# Nanobody substitutions against a Bacillales methylated-DNA--protein-cysteine methyltransferase

The target is a methylated-DNA--protein-cysteine methyltransferase from Bacillales, a type of enzyme that repairs alkylated guanine in DNA. Its binding site here is a helical surface with adjoining loops, and the binder is a 118-residue nanobody. All structures and binding effects below are predictions, and none of the designs has been made or assayed.

Target sequence: MNKTVYWTKLACDGREWLAAASPEGLCYVGASLDAFNEWKRKRLSGCEVLQDQEQMGPFTTELAEYFNGQRTTFSLPLDLRGTPFQQAVWRALCEIPYGQTRAYADIAREVGRPEAVRAAGAAIGANPIWIVVPCHRVIGKNGALTGYRGGLDLKRRLLQLEGAFVQH

Starting nanobody: QVQLVEYGGGSVQAGGYLRLSCVASGSGPSSYSMGWYRQAPGKERELVASISSRGYTTYADSVKGRFTISRDNAKNTVYLQMNSLKPEDTAVYYCAADDGLTDEVDYWGQGTQVTVSS

Backbone model:
């Protein structure tokens, strides 16, 4: 039986976002249609993928509330699609409180792989659910911004929205 | 090279329990993250539970509170204790290992059938 995945675009904070959800929950948040199409070929094979703003309503509402400063935690169910290591990393990211940050080494240590900082960074970069799985809250040693698939300006904007202090 | 072999599958009635084991052999990194996936007929293969080399665990929401993953590094074995089994848990269960360097599982087991009758 094929599952239906719905997706929509959302205009928030001066930019366009893409969000997708399966019956299990939110599975994608990003900003590029090309990146979404590449990801869905890999992770949603065998699914029917349909654009539907109304079906995505619960998810887009919470995202809009986040961007307008009214939401600091999400209640959305998540459908995390990845390897055992990736899912461990993404779940650890979800434990970083709004307005706080962690170093890459902190995440590697938390998931029981303190030697695997580069692998943790790769998993963080592969996060398919931006904002809600808060990969933007992981920063370099000494507070430096490093790596973000949406660009460092976006990462800085999200941290500023949350009131997190970040050095340049 | 690592080989993964699953044991412990079978048929049980709803409400029952099973314990799966996955024995790793060959020369592979002891630092691999391990997981149990399942695939029911006509459905996608999904991660059910995972465990890092140092014991950090994750669970799919559908099995939280019912399934427990554990590992015994001295025996190179990963376990999945499945309690309060439901017919919807019926699937082939696969052991998986990855080192975290790519977005792909590095090694898969052959799978073991779990059947839960109502």
């Amino acid at each position: 039986m094929n599952k239906t995945v719905y997706w929509t675009k959302l205009a928030c904070d001066g930019r366009e976002w893409l969000a997708a959800a399966s019956p299990e929950g939110l599975c994608y948040v990003g900003a590029s249609l090309d990146a979404f199409n590449e990801w869905k070929r890999k992770r949603l094979s065998g699914c029917e993928v349909l654009q539907d703003q109304e079906q995505m309503g619960p998810f887009t509402t919470e995202l809009a509330e986040y961007f307008n400063g009214q939401r600091t935690t999400f209640s959305l169910p998540l459908d995390l699609r990845g390897t055992p290591f990736q899912q461990a990393v993404w779940r650890a990211l979800c434990e970083i409180p709004y307005g706080q940050t962690r170093a890459y080494a902190d995440i590697a240590r938390e998931v029981g792989r303190p030697e695997a900082v580069r692998a943790a960074g790769a998993a963080i970069g592969a996060n398919p659910i931006w904002i809600v799985v808060p990969c933007h809250r992981v920063i370099g040693k000494n507070g430096a911004l490093t790596g973000y698939r949406g660009g460092l300006d976006l990462k800085r904007r999200l941290l500023q929205l949350e009131g997190a202090f970040v050095q340049h | 090279q690592v080989q993964l072999v699953e044991y412990g599958g079978g048929s049980v009635q709803a409400g029952g329990y099973l314990r799966l084991s996955c024995v790793a052999s060959g020369s592979g990194p002891s630092s691999y993250s391990m997981g149990w996936y399942r695939q029911a007929p006509g459905k996608e293969r999904e991660l059910v539970a995972s465990i890092s080399s140092r014991g950090y665990t994750t669970y799919a929401d559908s099995v939280k509170g019912r399934f427990t993953i554990s590992r015994d590094n001295a025996k190179n074995t990963v376990y999945l204790q499945m309690n309060s089994l439901k017919p919807e848990d019926t699937a082939v269960y696969y052991c998986a290992a990855d080192d975290g360097l790519t977005d792909e599982v590095d090694y898969w087991g052959q799978g073991t059938q779990v059947t839960v009758s109502s």

Residues are numbered sequentially along each chain, not by an antibody scheme. The site comprises a target helix carrying Pro84, Phe85, Ala88 and Arg91, the stretch from Glu110 to Glu115, where another helix gives way to a loop, and a basic patch at Lys42 and Arg43. Each round alters the parent, the best design up to that point.

## CDR residues around target Phe85 and Gly112

Round 1 introduces S33L+R54K, and predicted binding is essentially unchanged. In CDR1, Leu33 touches target Pro84 as well as the Phe85 that serine reached. In CDR2, Lys54 keeps arginine's contact with target Gly112 but loses Pro114. Binder Asp98 gains a contact with Pro84, while a few others lapse, including the hydrogen bond from binder Ser52 to the target Val111 backbone. Gains and losses may cancel, and the starting design remains the parent.

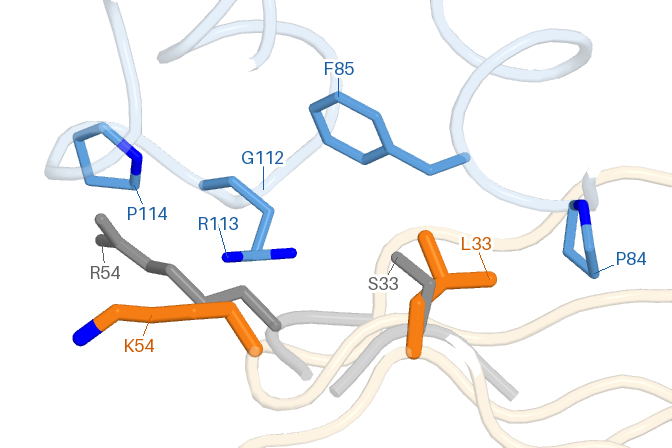
S33L+R54K near target Pro84, Phe85, Gly112 and Pro114, with old side chains in gray, new ones in orange and target residues in blue. Here and below, any dashes link polar atoms that lie close in one sampled model; the text goes by what most predictions agree on, which may be fewer bonds.

With Y56E+G100D in round 2, predicted affinity falls sharply, and the binder can no longer be placed reliably. In the parent, CDR2 Tyr56 lies against target Ala88, Glu110 and Val111, and CDR3 Gly100 just grazes target Phe85 and Ala119. Both substitutions bring a carboxylate to a largely nonpolar surface, and Glu56 might also repel Glu110. Either could be responsible, and neither is kept.

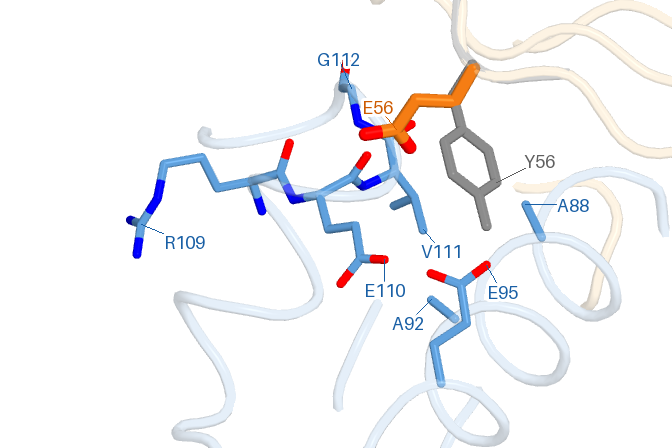
Y56E superposed on the parent's pose, near target Ala88, Glu110 and Val111.

Round 3 tests R54Y, which is expected to be a much weaker binder and yields no dependable complex. Binder Arg54 rests on Gly112 and Pro114 of the target loop. A broad, rigid ring may fit there less readily than a flexible chain. Arginine stays.

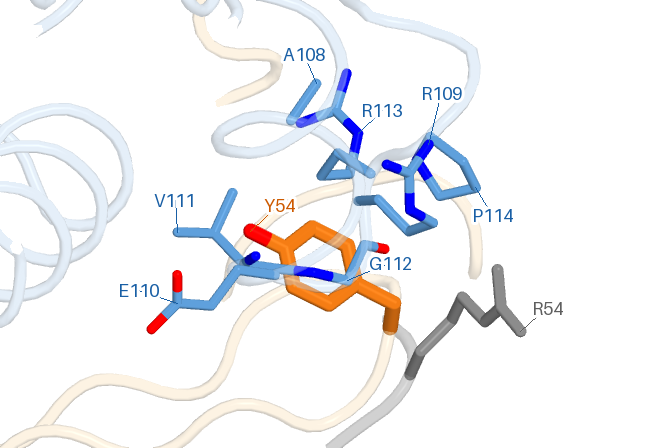
R54Y superposed on the parent's pose, beside target Gly112, Arg113 and Pro114.

In round 4, S33Y+Y56H, the modelled interaction gets stronger. Where binder Ser33 reached only target Phe85, Tyr33 spans Pro84, Phe85, Ala88 and Arg113 and hydrogen-bonds to the Val111 backbone. Binder His56 keeps Val111 and trades Ala88 and Glu110 for Gly112. Nearby, binder Ser52 exchanges its bond to Val111 for contact with Gly112, and binder Arg54 forms a salt bridge with target Glu115.

The ring at 33 plausibly fills space that serine left open, and the smaller histidine may make room for it, but their contributions cannot be separated. Both enter the parent.

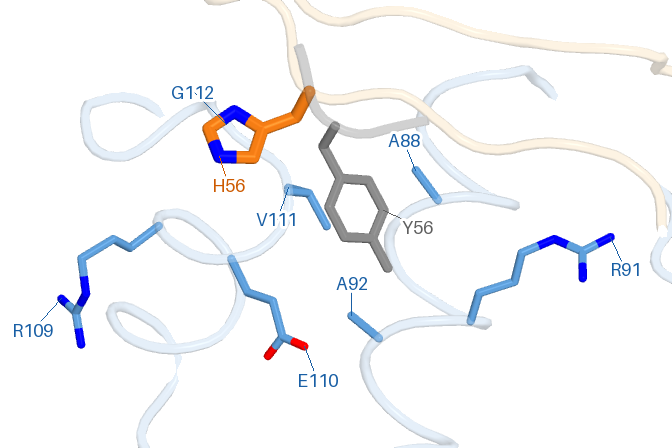
Y56H among target Ala88, Glu110, Val111 and Gly112.

Round 5 makes S31G+Y33G in CDR1, and predicted binding is greatly reduced, with no well-defined pose. Binder Ser31 only brushes target Arg113, whereas Tyr33 links the Phe85 helix to the Val111 region. Losing the ring is the likelier cause, although two glycines could also loosen the loop. The parent is retained.

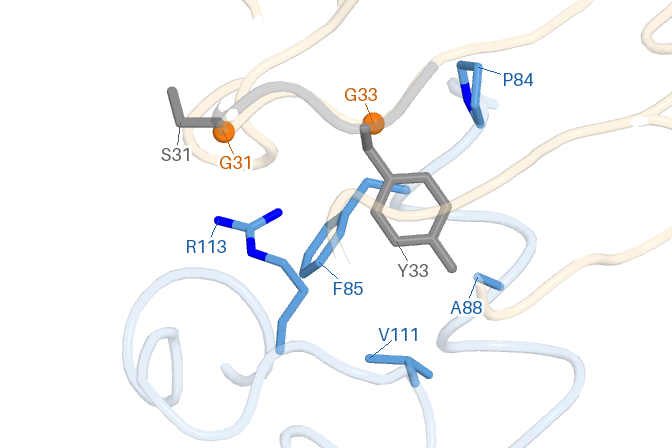
S31G+Y33G beside target Pro84, Phe85, Ala88, Val111 and Arg113.

R54N, in round 6, leaves predicted affinity about level. Binder Asn54 gives up the Pro114 contact and the Glu115 salt bridge, but stays against target Gly112 and hydrogen-bonds to its backbone. The salt bridge therefore seems replaceable. With lysine and tyrosine also in view, this position appears to accept flexible or small polar side chains more readily than an aromatic ring. Arg54 is kept.

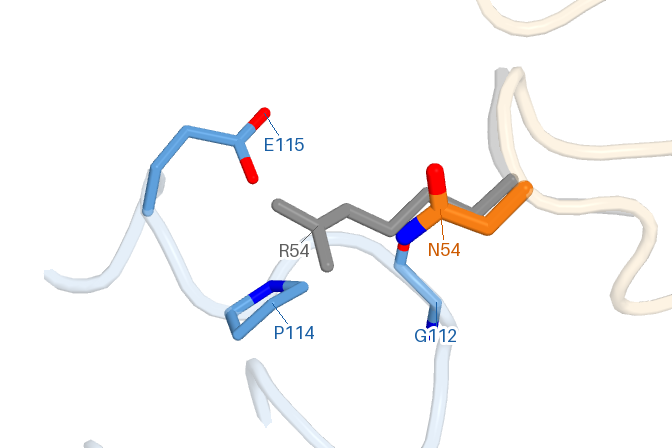
R54N next to target Gly112, Pro114 and Glu115.

## The Pro84 helix and the Lys42 patch

Round 7 combines S50Q+D103F and is expected to reduce affinity severely. No reliable binding mode emerges. In the parent, CDR2 Ser50 sits against target Pro84, while CDR3 Asp103 forms a salt bridge with target Lys42 and hydrogen-bonds through its backbone to Arg43. Glutamine may crowd the first site, and phenylalanine removes the charge pairing at the second. Both are discarded.

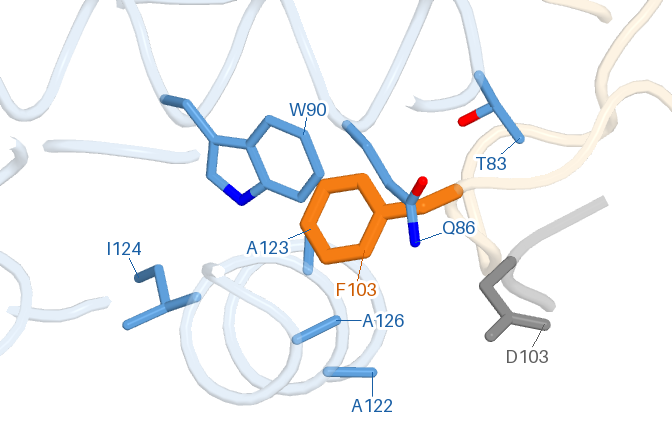
D103F superposed on the parent's pose, near target Thr83, Gln86 and Trp90.

For S50I alone, in round 8, predicted affinity also drops steeply and the pose becomes uncertain. A hydrophobic residue might seem a natural partner for target Pro84, but binder Tyr33, Tyr37, Leu47 and Asp98 already surround that proline. There is probably too little room for a branched side chain, a reading consistent with the glutamine variant. Ser50 stays.

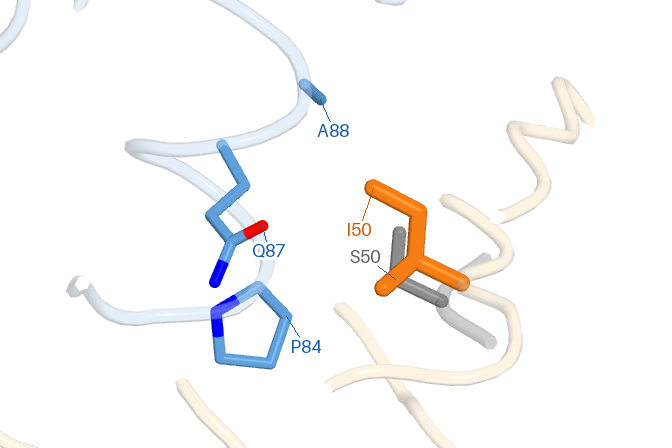
S50I facing target Pro84, Gln87 and Ala88.

Round 9 brings T58I in CDR2, and the modelled interaction gets weaker. In this parent, binder Thr58 contacts target Arg91, and isoleucine keeps that contact and adds Ala88. The contacts do not explain the decline, though a hydroxyl may suit the surroundings of an arginine better than extra hydrocarbon does. Threonine is retained.

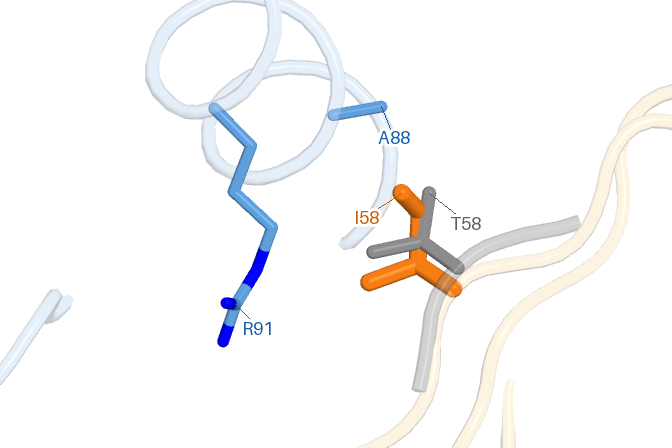
T58I against target Ala88 and Arg91.

The round 10 variant, S31R+Y33W, is expected to be a far weaker binder. Trp33 covers much the same target surface as tyrosine, with its hydrogen bond going to the backbone of Pro84 instead of Val111, and binder Ser52 loses contact with Gly112. Binder Arg31, like serine, is only marginally in touch with target Arg113. Strain from the larger ring and repulsion between the arginines are both possible, but the contacts establish neither. The parent stands.

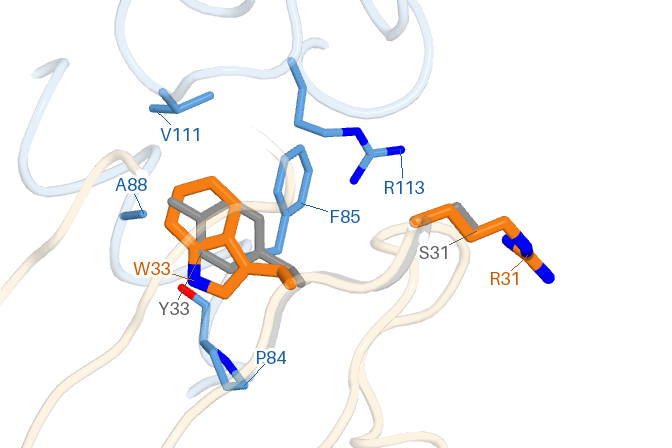
S31R+Y33W near target Pro84, Phe85, Ala88, Val111 and Arg113.

Round 11 changes one residue, D103Y, and predicted binding is strongly reduced, leaving no trustworthy pose. Tyrosine cannot reproduce the salt bridge from binder Asp103 to target Lys42, and its bulk may disturb the backbone bond to Arg43. Binder Glu104, which also pairs with Lys42, seems unable to compensate. Asp103 is kept.

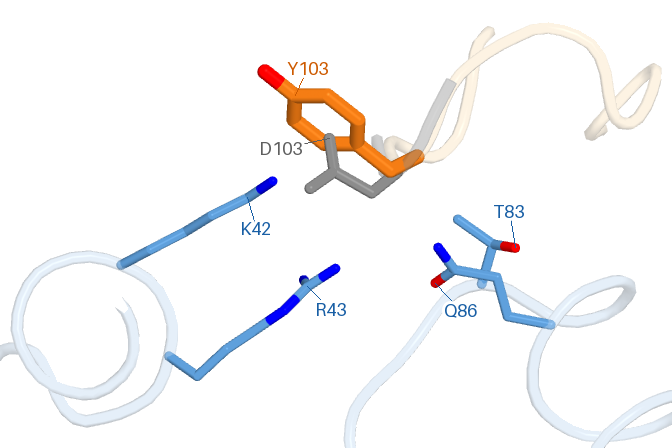
D103Y beside target Lys42, Arg43, Thr83 and Gln86.

## The rim near target Arg113

With S31D in round 12, predicted affinity rises. Binder Asp31 remains at the fringe of target Arg113, as serine was, and no new contact accounts for the gain. Longer-range attraction to the arginine is a reasonable inference, and would fit the result for the Arg31 variant, although that design also carried Trp33. S31D joins the parent.

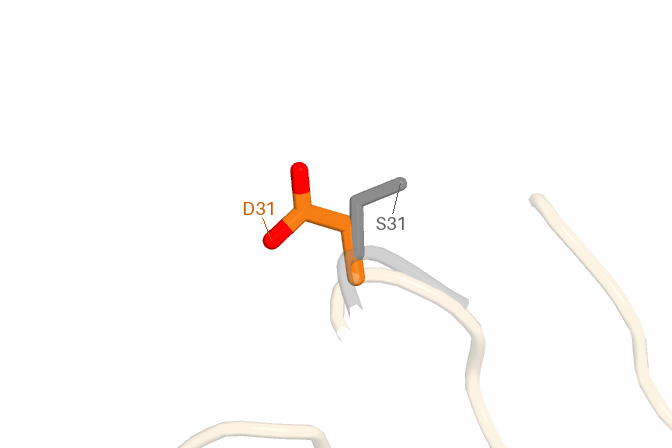
S31D, with no target residue close enough to be drawn.

Round 13 introduces G100V, which is expected to enhance affinity substantially. Binder Gly100 scarcely reached target Phe85 and Ala119, whereas valine rests against Phe85 and Arg113. Neighboring binder Asp99 loses its backbone hydrogen bond to Arg113, apparently an affordable cost. A compact hydrophobic group probably fills a gap beside the phenyl ring and may also stiffen CDR3. Aspartate, tried here together with Y56E, would offer no such nonpolar surface. Val100 is carried forward.

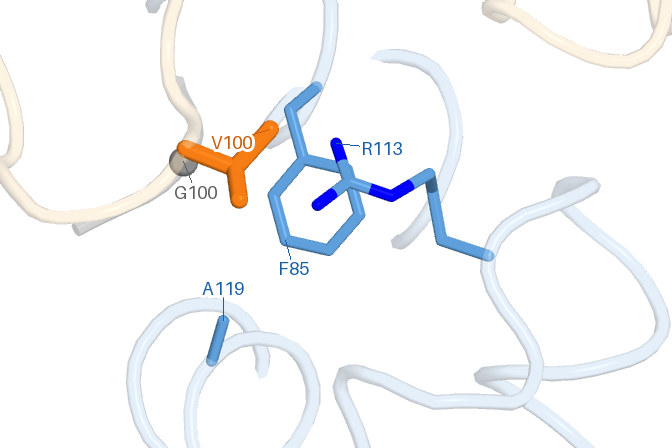
G100V among target Phe85, Arg113 and Ala119.

## The flanks and center of the site

In round 14, S52G+D103N, predicted affinity falls. Binder Gly52 has no persistent target contact, where serine touched Gly112. Binder Asn103 lies against target Gln86 and loses both the Lys42 salt bridge and the Arg43 bond, while binder Val100 slips away from Arg113. Since asparagine is close to aspartate in size, this suggests that charge matters at 103, but Gly52 may share the responsibility. Neither is adopted.

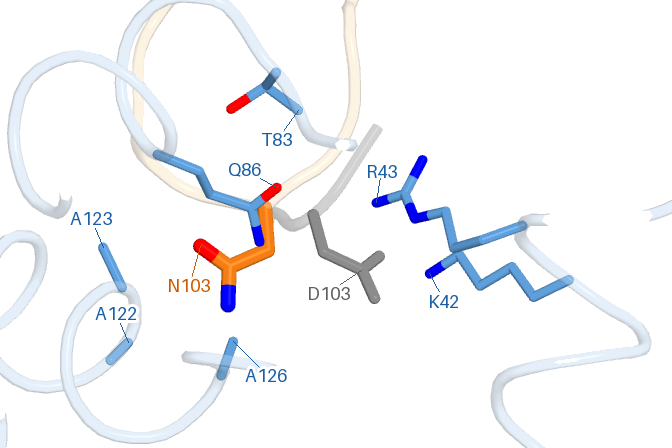
D103N near target Lys42, Arg43 and Gln86.

Round 15 pairs G35F+S52Y, and the modelled interaction gets much weaker, with no credible placement of the binder. In the parent, CDR1 Gly35 is just within reach of target Pro84, and CDR2 Ser52 lies against target Gly112. Aromatic rings at these closely set positions probably collide with the target or with neighboring binder residues, though either alone might be enough. Glycine and serine remain.

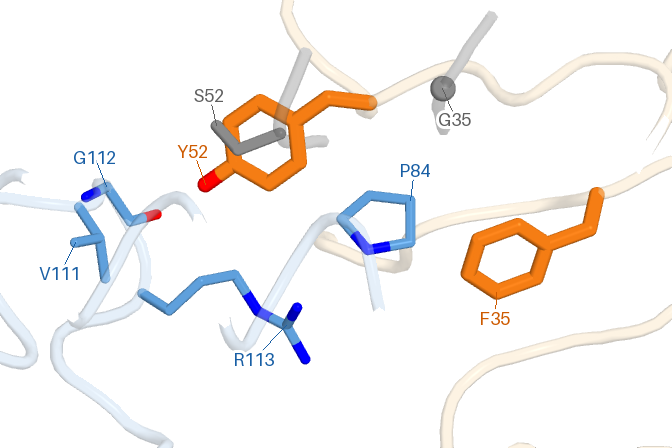
G35F+S52Y near target Pro84, Val111, Gly112 and Arg113.

Y33F, in round 16, makes no appreciable difference to predicted binding. Binder Phe33 retains the contacts with target Pro84, Phe85, Ala88 and Arg113 but cannot hydrogen-bond to Val111. A bond from binder His56 to the target Glu110 backbone, present in this parent, also disappears. The ring thus appears to matter more than its hydroxyl. Tyr33 stays.

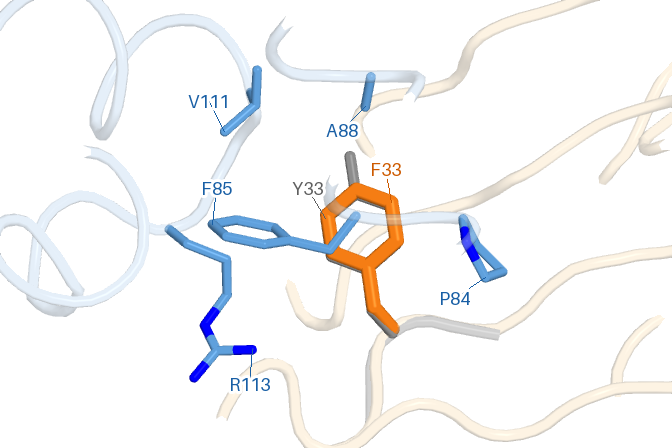
Y33F against target Pro84, Phe85, Ala88, Val111 and Arg113.

## The interface as a whole

The best design is the one from round 13, carrying S31D+S33Y+Y56H+G100V. Its predicted binding is greatly improved over the starting nanobody, and its interface is modelled with confidence.

Final nanobody: QVQLVEYGGGSVQAGGYLRLSCVASGSGPSDYYMGWYRQAPGKERELVASISSRGHTTYADSVKGRFTISRDNAKNTVYLQMNSLKPEDTAVYYCAADDVLTDEVDYWGQGTQVTVSS

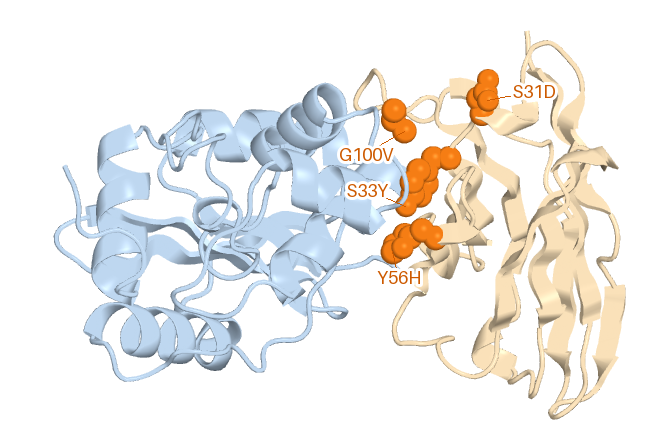
The final complex, with the target in pale blue, the binder in pale orange and side chains that differ from the start as orange spheres.

The predictions favor close nonpolar coverage of target Pro84 and Phe85, using a tyrosine or phenylalanine at binder position 33 and a compact hydrophobic residue, valine, at 100. Binder Tyr37, Leu47 and Asp98 support this center throughout, although they are never varied. Histidine at 56 accompanies the ring at 33 well. Acidic residues are favored at 103, which pairs with target Lys42 alongside binder Glu104, and at 31, on the fringe of target Arg113.

Small residues are preferred at binder positions 35, 50 and 52, and threonine over isoleucine at 58, while 54 accepts arginine or asparagine. The predictions argue most directly against isoleucine at 50 and tyrosine at 54 or 103. On the less certain evidence of paired substitutions, they also disfavor glycine or tryptophan at 33, glycine or arginine at 31, acids at 56 or 100, removal of the Ser52 side chain, and aromatic bulk at 35 or 52.